Changing an antibody Fv against a ribonuclease 3 domain

The target is the DRBM domain of ribonuclease 3 from Francisella tularensis subsp. mediasiatica: DSKSKLQEILLQNALSLPEYSIETIDGKDHEQQFTVVAVSKDLNLRVKAQGTSRKKAEQKTAEKMIEMLSQ

The starting Fv, with VH and VL each numbered sequentially, is: VH: QVQLVQSGAEVKKPGASVKVSCKASGYTSTIDTMHWVRQAPGQGLEWMGYILMGRGYTEYNQKFKDRVTMTRDTSTSTVYMELSSLRSEDTAVYYCARMGYSRTAEDYWGQGTLVTVSS VL: DVVMTQSPLSLPVTLGQPASISCRSSQSLLSSSGTSYLHWFQQRPGQSPRRLIYKASNRDSGVPDRFSGSGSGTDFTLKISRVEAEDVGVYYCSQTDDKSITFGGGTKVEIK

Co-folded model of the target and the binder:
Amino acid sequence: DSKSKLQEILLQNALSLPEYSIETIDGKDHEQQFTVVAVSKDLNLRVKAQGTSRKKAEQKTAEKMIEMLSQ
Amino acid sequence: QVQLVQSGAEVKKPGASVKVSCKASGYTSTIDTMHWVRQAPGQGLEWMGYILMGRGYTEYNQKFKDRVTMTRDTSTSTVYMELSSLRSEDTAVYYCARMGYSRTAEDYWGQGTLVTVSS
Amino acid sequence: DVVMTQSPLSLPVTLGQPASISCRSSQSLLSSSGTSYLHWFQQRPGQSPRRLIYKASNRDSGVPDRFSGSGSGTDFTLKISRVEAEDVGVYYCSQTDDKSITFGGGTKVEIK
Repeated sequence: DSKSKLQEILLQNALSLPEYSIETIDGKDHEQQFTVVAVSKDLNLRVKAQGTSRKKAEQKTAEKMIEMLSQ
Repeated sequence: QVQLVQSGAEVKKPGASVKVSCKASGYTSTIDTMHWVRQAPGQGLEWMGYILMGRGYTEYNQKFKDRVTMTRDTSTSTVYMELSSLRSEDTAVYYCARMGYSRTAEDYWGQGTLVTVSS
Repeated sequence: DVVMTQSPLSLPVTLGQPASISCRSSQSLLSSSGTSYLHWFQQRPGQSPRRLIYKASNRDSGVPDRFSGSGSGTDFTLKISRVEAEDVGVYYCSQTDDKSITFGGGTKVEIK
């Protein structure tokens, strides 16, 4: 659960929670592609990812942000 | 308790490059963002970009993106800012700073590095 | 880019009297949680900048309580309740977002 993991990392460092938003929805009627942006304003970070649903795209953005914060 | 110590002043000719270093002592974290901010003589502050200490991810001000490169060396807790194709308008004091949030909600700034570009 | 406008540009003050500095942003600085991402910096003559206030109203550690920040969204104020000689310098507001950081043009505080 990448969203929960990212939240834990940010809270452990006394940082605000990430904000998720839809940037675009591409495709027609039955084959949509959601582009979601995750933002940490405290860290000045933004990450995009795509998924077949908003939830899946959000999880992928969280995964990417966790990787950027790790060493 | 954190100190940021920058390399010494530089004099350069137009067209050259400069690389300024900033060494952190004390504590740094993989989630710390190390920023570069410059100040031309008698002018205000201008943000140039940052580097994330963990994986070295960078974001640059669009004004500088074609000429600036930021890197870090985690083994020495040092960040670098290299600015190429220098012009006289690049004459400024260059500061490194930790401006991201931490558990103490404090910022830290280096002492500044004067870069003079003269023809 | 977000434009940050400060006023006044120059602020002569009498020792012991209050001072007030205004900062306006071209866009709302509110996050979805209601936090305004507006910060105040002080630069004393010959010194590096120092953050005084983060997220509109929170004092950094070690900042005297005579400094306070207020405002939300687009309009912000830094107040010094009683100006001391050590408060001379240039004050900058700054916004932070996921794309850039921009500073106001500065307000020079002097003792008259």

All structures and binding outcomes here are computed rather than measured, reflecting a model's assessment of each variant's interface.

Step 1 puts aspartate in place of VH Ser102, which grazes target Asn13, and histidine in place of VL Tyr37, which hydrogen-bonds to target Ser16 and Asp42 and rests against Lys41 and Asp42. The predicted consequence is weakened binding. His37 keeps only the Lys41 contact, and Asp102 sits near target Asp42, so lost hydrogen bonds and charge repulsion may both contribute.

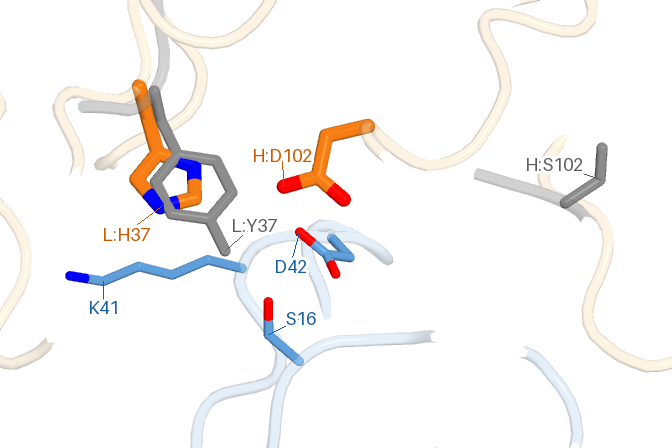
Histidine replacing VL Tyr37 and aspartate replacing VH Ser102, old side chains gray and new orange, with target Ser16, Lys41 and Asp42 in blue. Throughout, dashed lines are the polar contacts of just the one model drawn; the description keeps to bonds found in a majority of the models.

Step 2 tries aspartate in place of that same VL Tyr37, with lysine in place of VL Ile101, which brushes target Asn44. The pair seems to hurt predicted binding severely. No reliable pose emerges, though a carboxylate beside target Asp42 would plausibly be repelled.

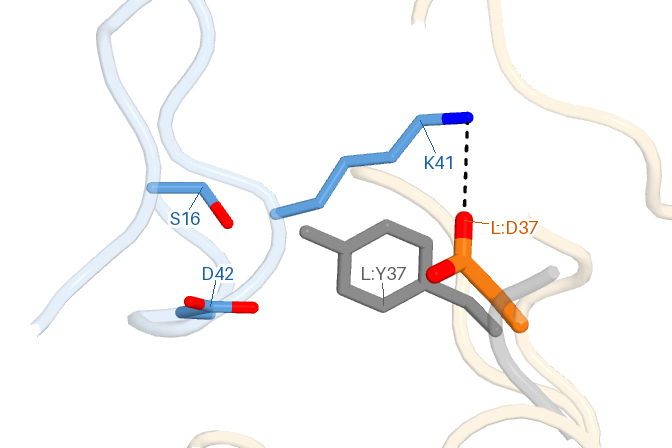
Aspartate replacing VL Tyr37, with target Ser16, Lys41 and Asp42.

Step 3 puts serine in place of VL Thr96, which skims target Lys41 and Asn44, and glycine in place of VL Asp98, which contacts target Val39 and salt-bridges Arg46. The binder is expected to roughly match the running best in affinity, so neither change is kept. Ser96 sits much as threonine does, while the Gly98 backbone hydrogen-bonds to target Asn44, perhaps offsetting the lost salt bridge.

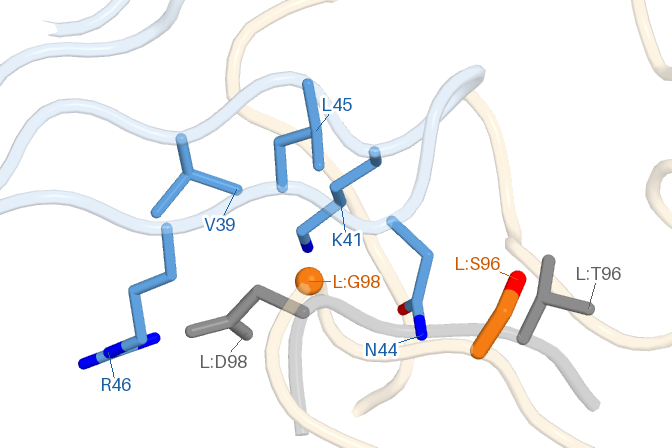
Glycine replacing VL Asp98 and serine replacing VL Thr96, with target Val39, Lys41, Asn44 and Arg46.

Step 4 puts arginine in place of both VH Tyr57, which lies against target Leu45 and Met68, and VL Asp97, whose backbone bonds to target Asn44. Calculations indicate that this strongly disfavors complex formation. The pose is uncertain, but one arginine may suit the hydrophobic patch poorly, and the other may be repelled by target Lys41 and Arg46.

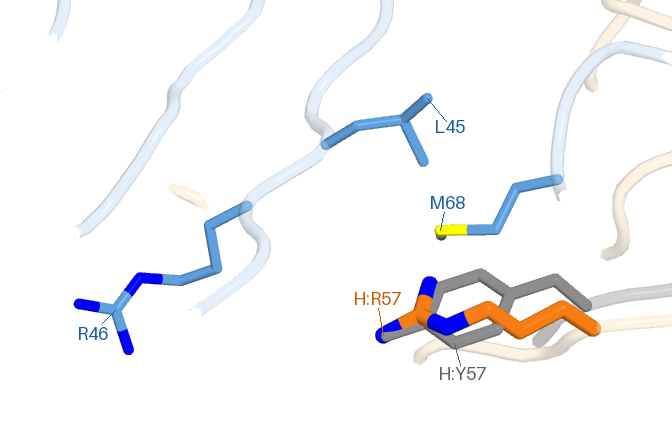
Arginine replacing VH Tyr57, overlaid on the earlier pose, with target Leu45, Arg46 and Met68.

Step 5 puts aspartate in place of both VL Leu30 and VL Thr96, which lightly touch target Lys41, the latter also Asn44. Against the running best, the predicted outcome is a loss. Asp30 has no lasting contact, Asp96 stays marginal, and the VL Lys99 backbone gains a bond to target Asn44. These contacts do not explain the loss.

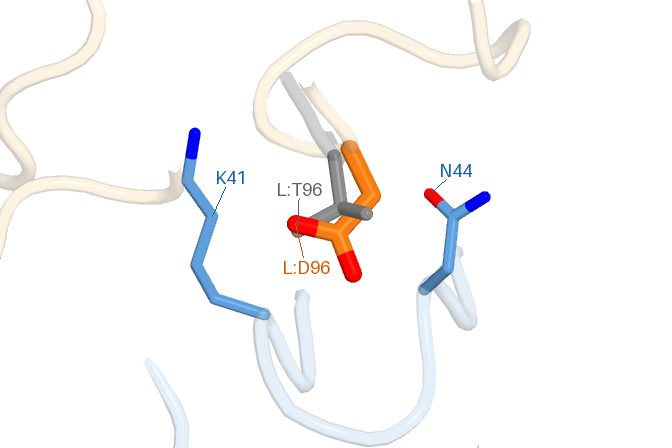
Aspartate replacing VL Thr96, with target Lys41 and Asn44.

Step 6 tries proline in place of VH Arg103, which grazes target Ala14, and tyrosine in place of VL Asp97, the backbone partner of target Asn44. The prediction is a probable wash, and the starting design remains the running best. Pro103 stays peripheral. Tyr97 leans on target Lys41 and makes backbone bonds to Lys41 and Arg46, while VL Lys99 picks up Asn44. Reliance on backbone bonds may explain this tolerance.

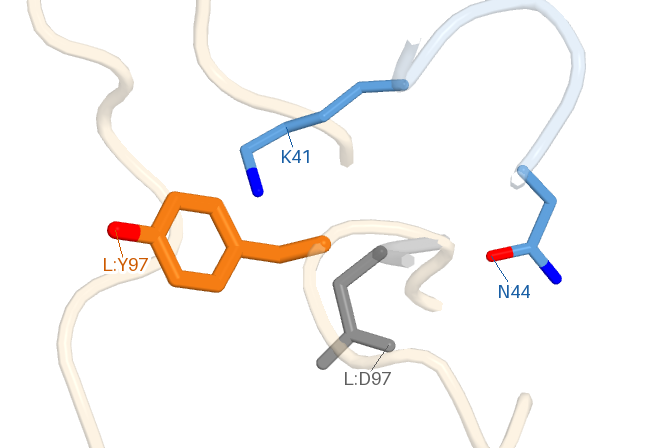
Tyrosine replacing VL Asp97, with target Lys41 and Asn44.

Step 7 puts lysine in place of that VL Asp97 and leucine in place of VL Asp98, the salt-bridge partner of target Arg46. The modelled consequence is greatly weakened binding, with no dependable pose. Each aspartate has been replaced before without evident harm, so the likely trouble is removing both, or adding positive charge near target Lys41 and Arg46.

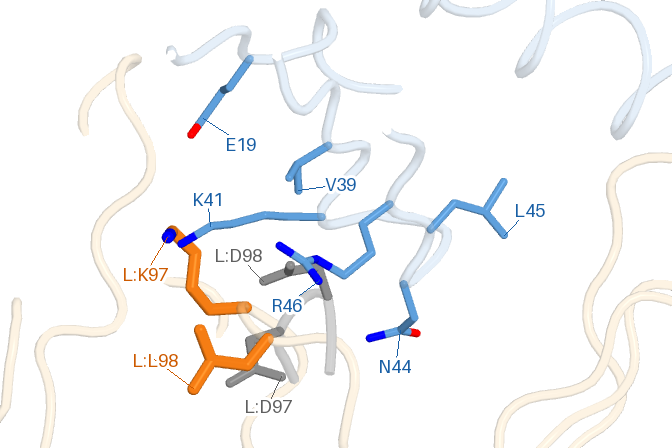
Lysine replacing VL Asp97 and leucine replacing VL Asp98, overlaid on the earlier pose, with target Val39, Lys41, Asn44 and Arg46.

Step 8 puts glutamate in place of VH Ile31, which sits against target Asn13 and Leu69, and isoleucine in place of VH Tyr57, which covers target Leu45 and Met68. This seems to hurt computed binding badly. The binder cannot be placed reliably, but a charge beside leucine and the loss of a broad ring could each spoil hydrophobic packing.

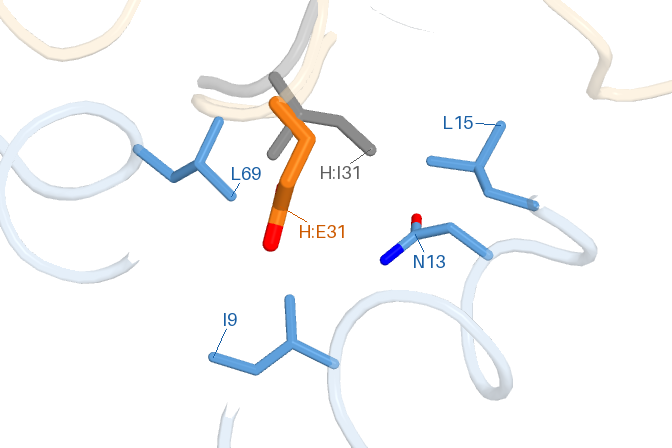
Glutamate replacing VH Ile31, with target Ile9, Asn13, Leu15 and Leu69.

Step 9 puts lysine in place of VH Arg55, which contacts target Glu67 and Met68 and hydrogen-bonds to Ser70, and isoleucine in place of VH Tyr101, which brushes target Asp42. The binder is expected to gain affinity, and becomes the running best. Lys55 lies along target Glu67, Met68, Ser70 and Gln71, bonding to the backbones of Met68 and Gln71. Ile101 rests on target Asp42 with a backbone-to-backbone bond. VH Arg103 also gains a bond to target Asn13, and VL Lys99 to Asn44. The slimmer side chains may let the backbones approach, though neither change can be credited alone.

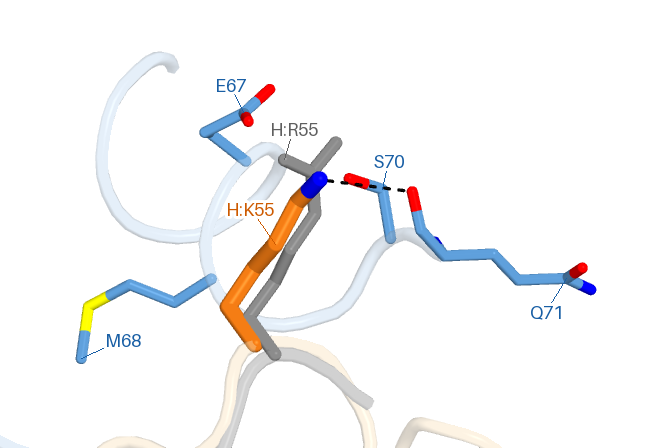
Lysine replacing VH Arg55, with target Glu67, Met68, Ser70 and Gln71.

Step 10 tries proline in place of VH Arg103, now bonded to target Asn13, and serine in place of VL Thr96, still skimming target Lys41 and Asn44. Against the new running best, the computed outcome is a wash, and neither is kept. Pro103 merely grazes target Ala14, Ser96 stays marginal, and VL Lys55 loses its bond to target Ser16. The Asn13 and Ser16 bonds appear dispensable here.

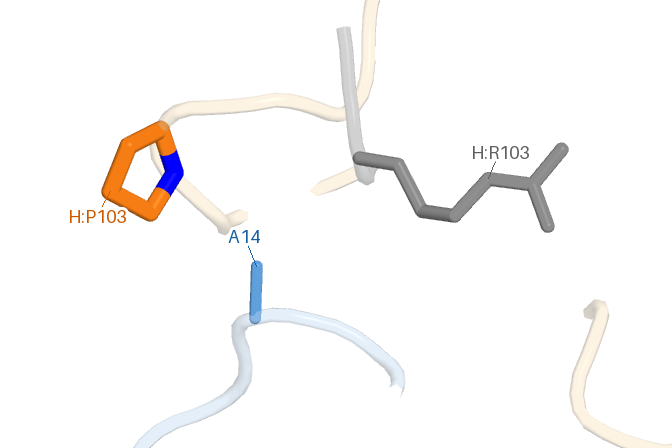
Proline replacing VH Arg103, the old binder overlaid on the new pose, with target Ala14.

Step 11 puts leucine in place of VH Tyr50, which lies against target Asn44 and bonds to its backbone, and valine in place of VL Ile101, which brushes the same residue. The prediction is a probable impairment. Both still reach Asn44, but leucine has no hydroxyl to make the hydrogen bond. That may be the cost, along with shifts elsewhere: VL Asp97 loses its salt bridge to target Lys41, although VL Asp98 regains contact with Val39 and Arg46.

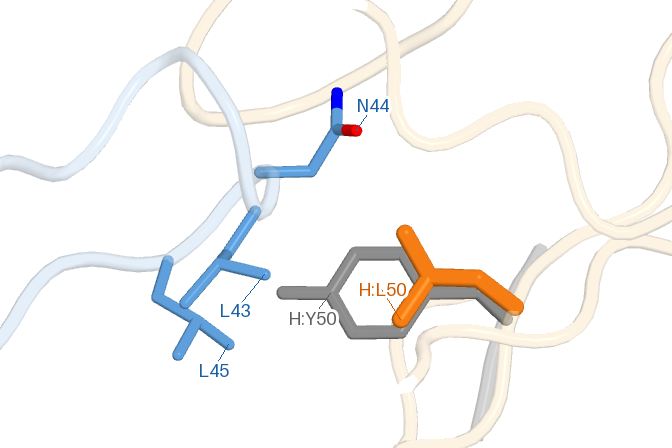
Leucine replacing VH Tyr50, with target Leu43, Asn44 and Leu45.

Step 12 puts glutamate in place of VH Gly54, which skims target Met68 and Ser70, and valine in place of VL Lys99, which bonds to target Asn44 and rests on Arg46. The predicted consequence is weaker binding. Glu54 reaches target Gln71, but VH Thr30 loses Leu69 and Gln71, and VH Leu52 loses Leu45. Val99 keeps only the backbone bond. Adding a side chain at the glycine may displace its neighbors, and the lost Arg46 contact may also matter.

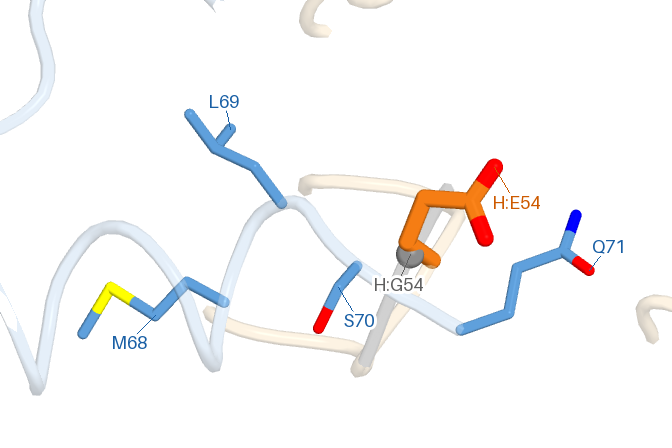
Glutamate replacing VH Gly54, with target Met68, Leu69, Ser70 and Gln71.

Step 13 puts threonine in place of VH Tyr57, over target Leu45 and Met68, and aspartate in place of VL Lys55, which bonds to target Ser16 and salt-bridges Asp42. The pair seems to hurt modelled binding. Thr57 reaches only Met68, Asp55 sits near Asp42, and hydrogen bonds from VH Arg103 and VL Tyr37 disappear. Reduced hydrophobic cover and an attraction turned repulsive are both likely causes.

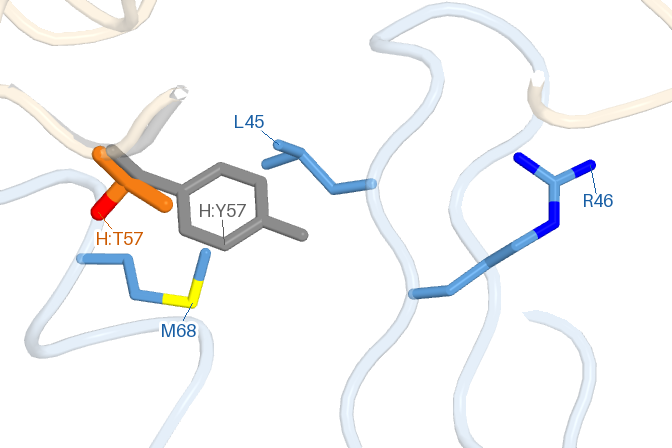
Threonine replacing VH Tyr57, with target Leu45, Arg46 and Met68.

Step 14 tries histidine in place of VH Ile101 and leucine in place of VH Arg103, which bond to target Asp42 and Asn13 respectively. Expected affinity is on a par with the running best, which stays unchanged. Leu103 makes no stable contact, but His101 settles against target Leu15 and Leu43, possibly compensating.

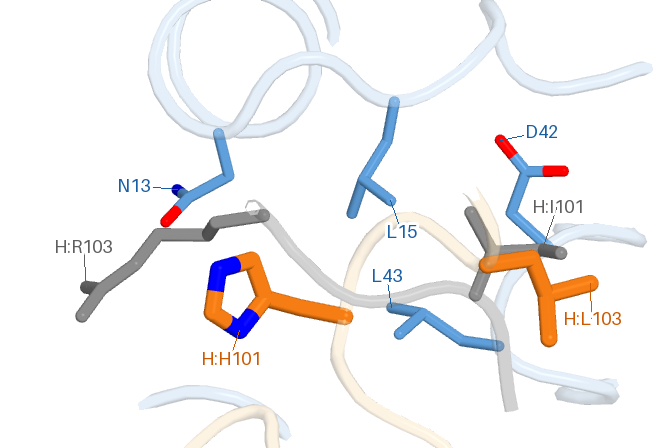
Histidine replacing VH Ile101 and leucine replacing VH Arg103, the old binder overlaid on the new pose, with target Asn13, Leu15, Asp42 and Leu43.

Step 15 puts asparagine in place of VH Tyr50, bonded to the backbone of target Asn44, and arginine in place of VL Ser32, bonded to target Glu19. Calculations indicate that this strongly favors complex formation, and both changes are kept. Asn50 hydrogen-bonds to Asn44, while Arg32 salt-bridges Glu19 and bonds to the backbone of target Tyr20. VH Thr33 and Thr74 gain bonds to target Leu43 and Gln71 respectively, though VH Ile101 and VL Tyr37 lose contacts with Asp42. The charge pair may help, as may a smaller residue at VH 50 that, unlike leucine, still hydrogen-bonds.

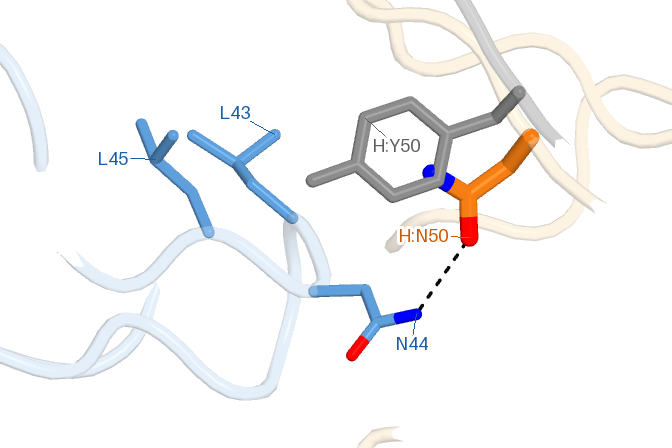
Asparagine replacing VH Tyr50, with target Leu43, Asn44 and Leu45.

The best design overall carries VH Asn50, Lys55 and Ile101 and VL Arg32, and is predicted to bind far better than the start, with a confidently modelled interface: VH: QVQLVQSGAEVKKPGASVKVSCKASGYTSTIDTMHWVRQAPGQGLEWMGNILMGKGYTEYNQKFKDRVTMTRDTSTSTVYMELSSLRSEDTAVYYCARMGISRTAEDYWGQGTLVTVSS VL: DVVMTQSPLSLPVTLGQPASISCRSSQSLLSRSGTSYLHWFQQRPGQSPRRLIYKASNRDSGVPDRFSGSGSGTDFTLKISRVEAEDVGVYYCSQTDDKSITFGGGTKVEIK

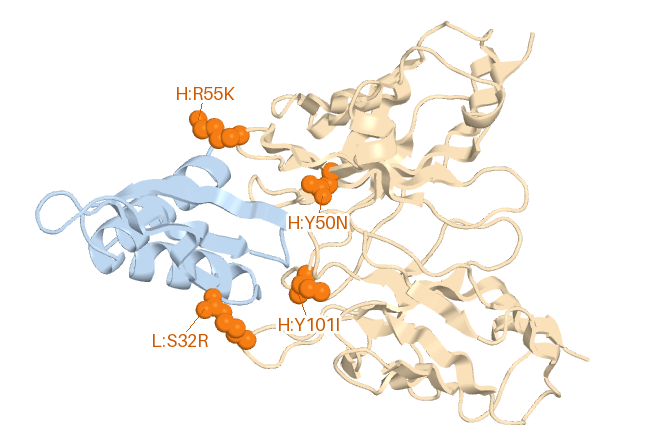
The whole final complex, target pale blue and binder pale orange, with side chains that differ from the start as orange spheres.

Because the changes come in pairs, preferences at single positions are inferences. The predictions favor hydrophobic cover for target Leu43, Leu45, Met68 and Leu69, supplied by VH Ile31, Leu52 and the ring of Tyr57. Around that patch they favor hydrogen-bonding partners: a compact polar residue at VH 50 for target Asn44, and VH Thr30, Lys55 and Thr74 for the target's C-terminal end. In VL they favor complementary charge, with Arg32 facing target Glu19, Lys55 facing Asp42 and Asp97 facing Lys41, against which VL Tyr37 also rests. VH 103 appears tolerant.

The predictions disfavor acidic residues near target Asp42, positive charge at VL 97, and replacing the tyrosines at VH 57 or VL 37. Designs with glutamate at VH 31 or 54, leucine at VH 50, or aspartates at VL 30 and 96 are also predicted to fare worse.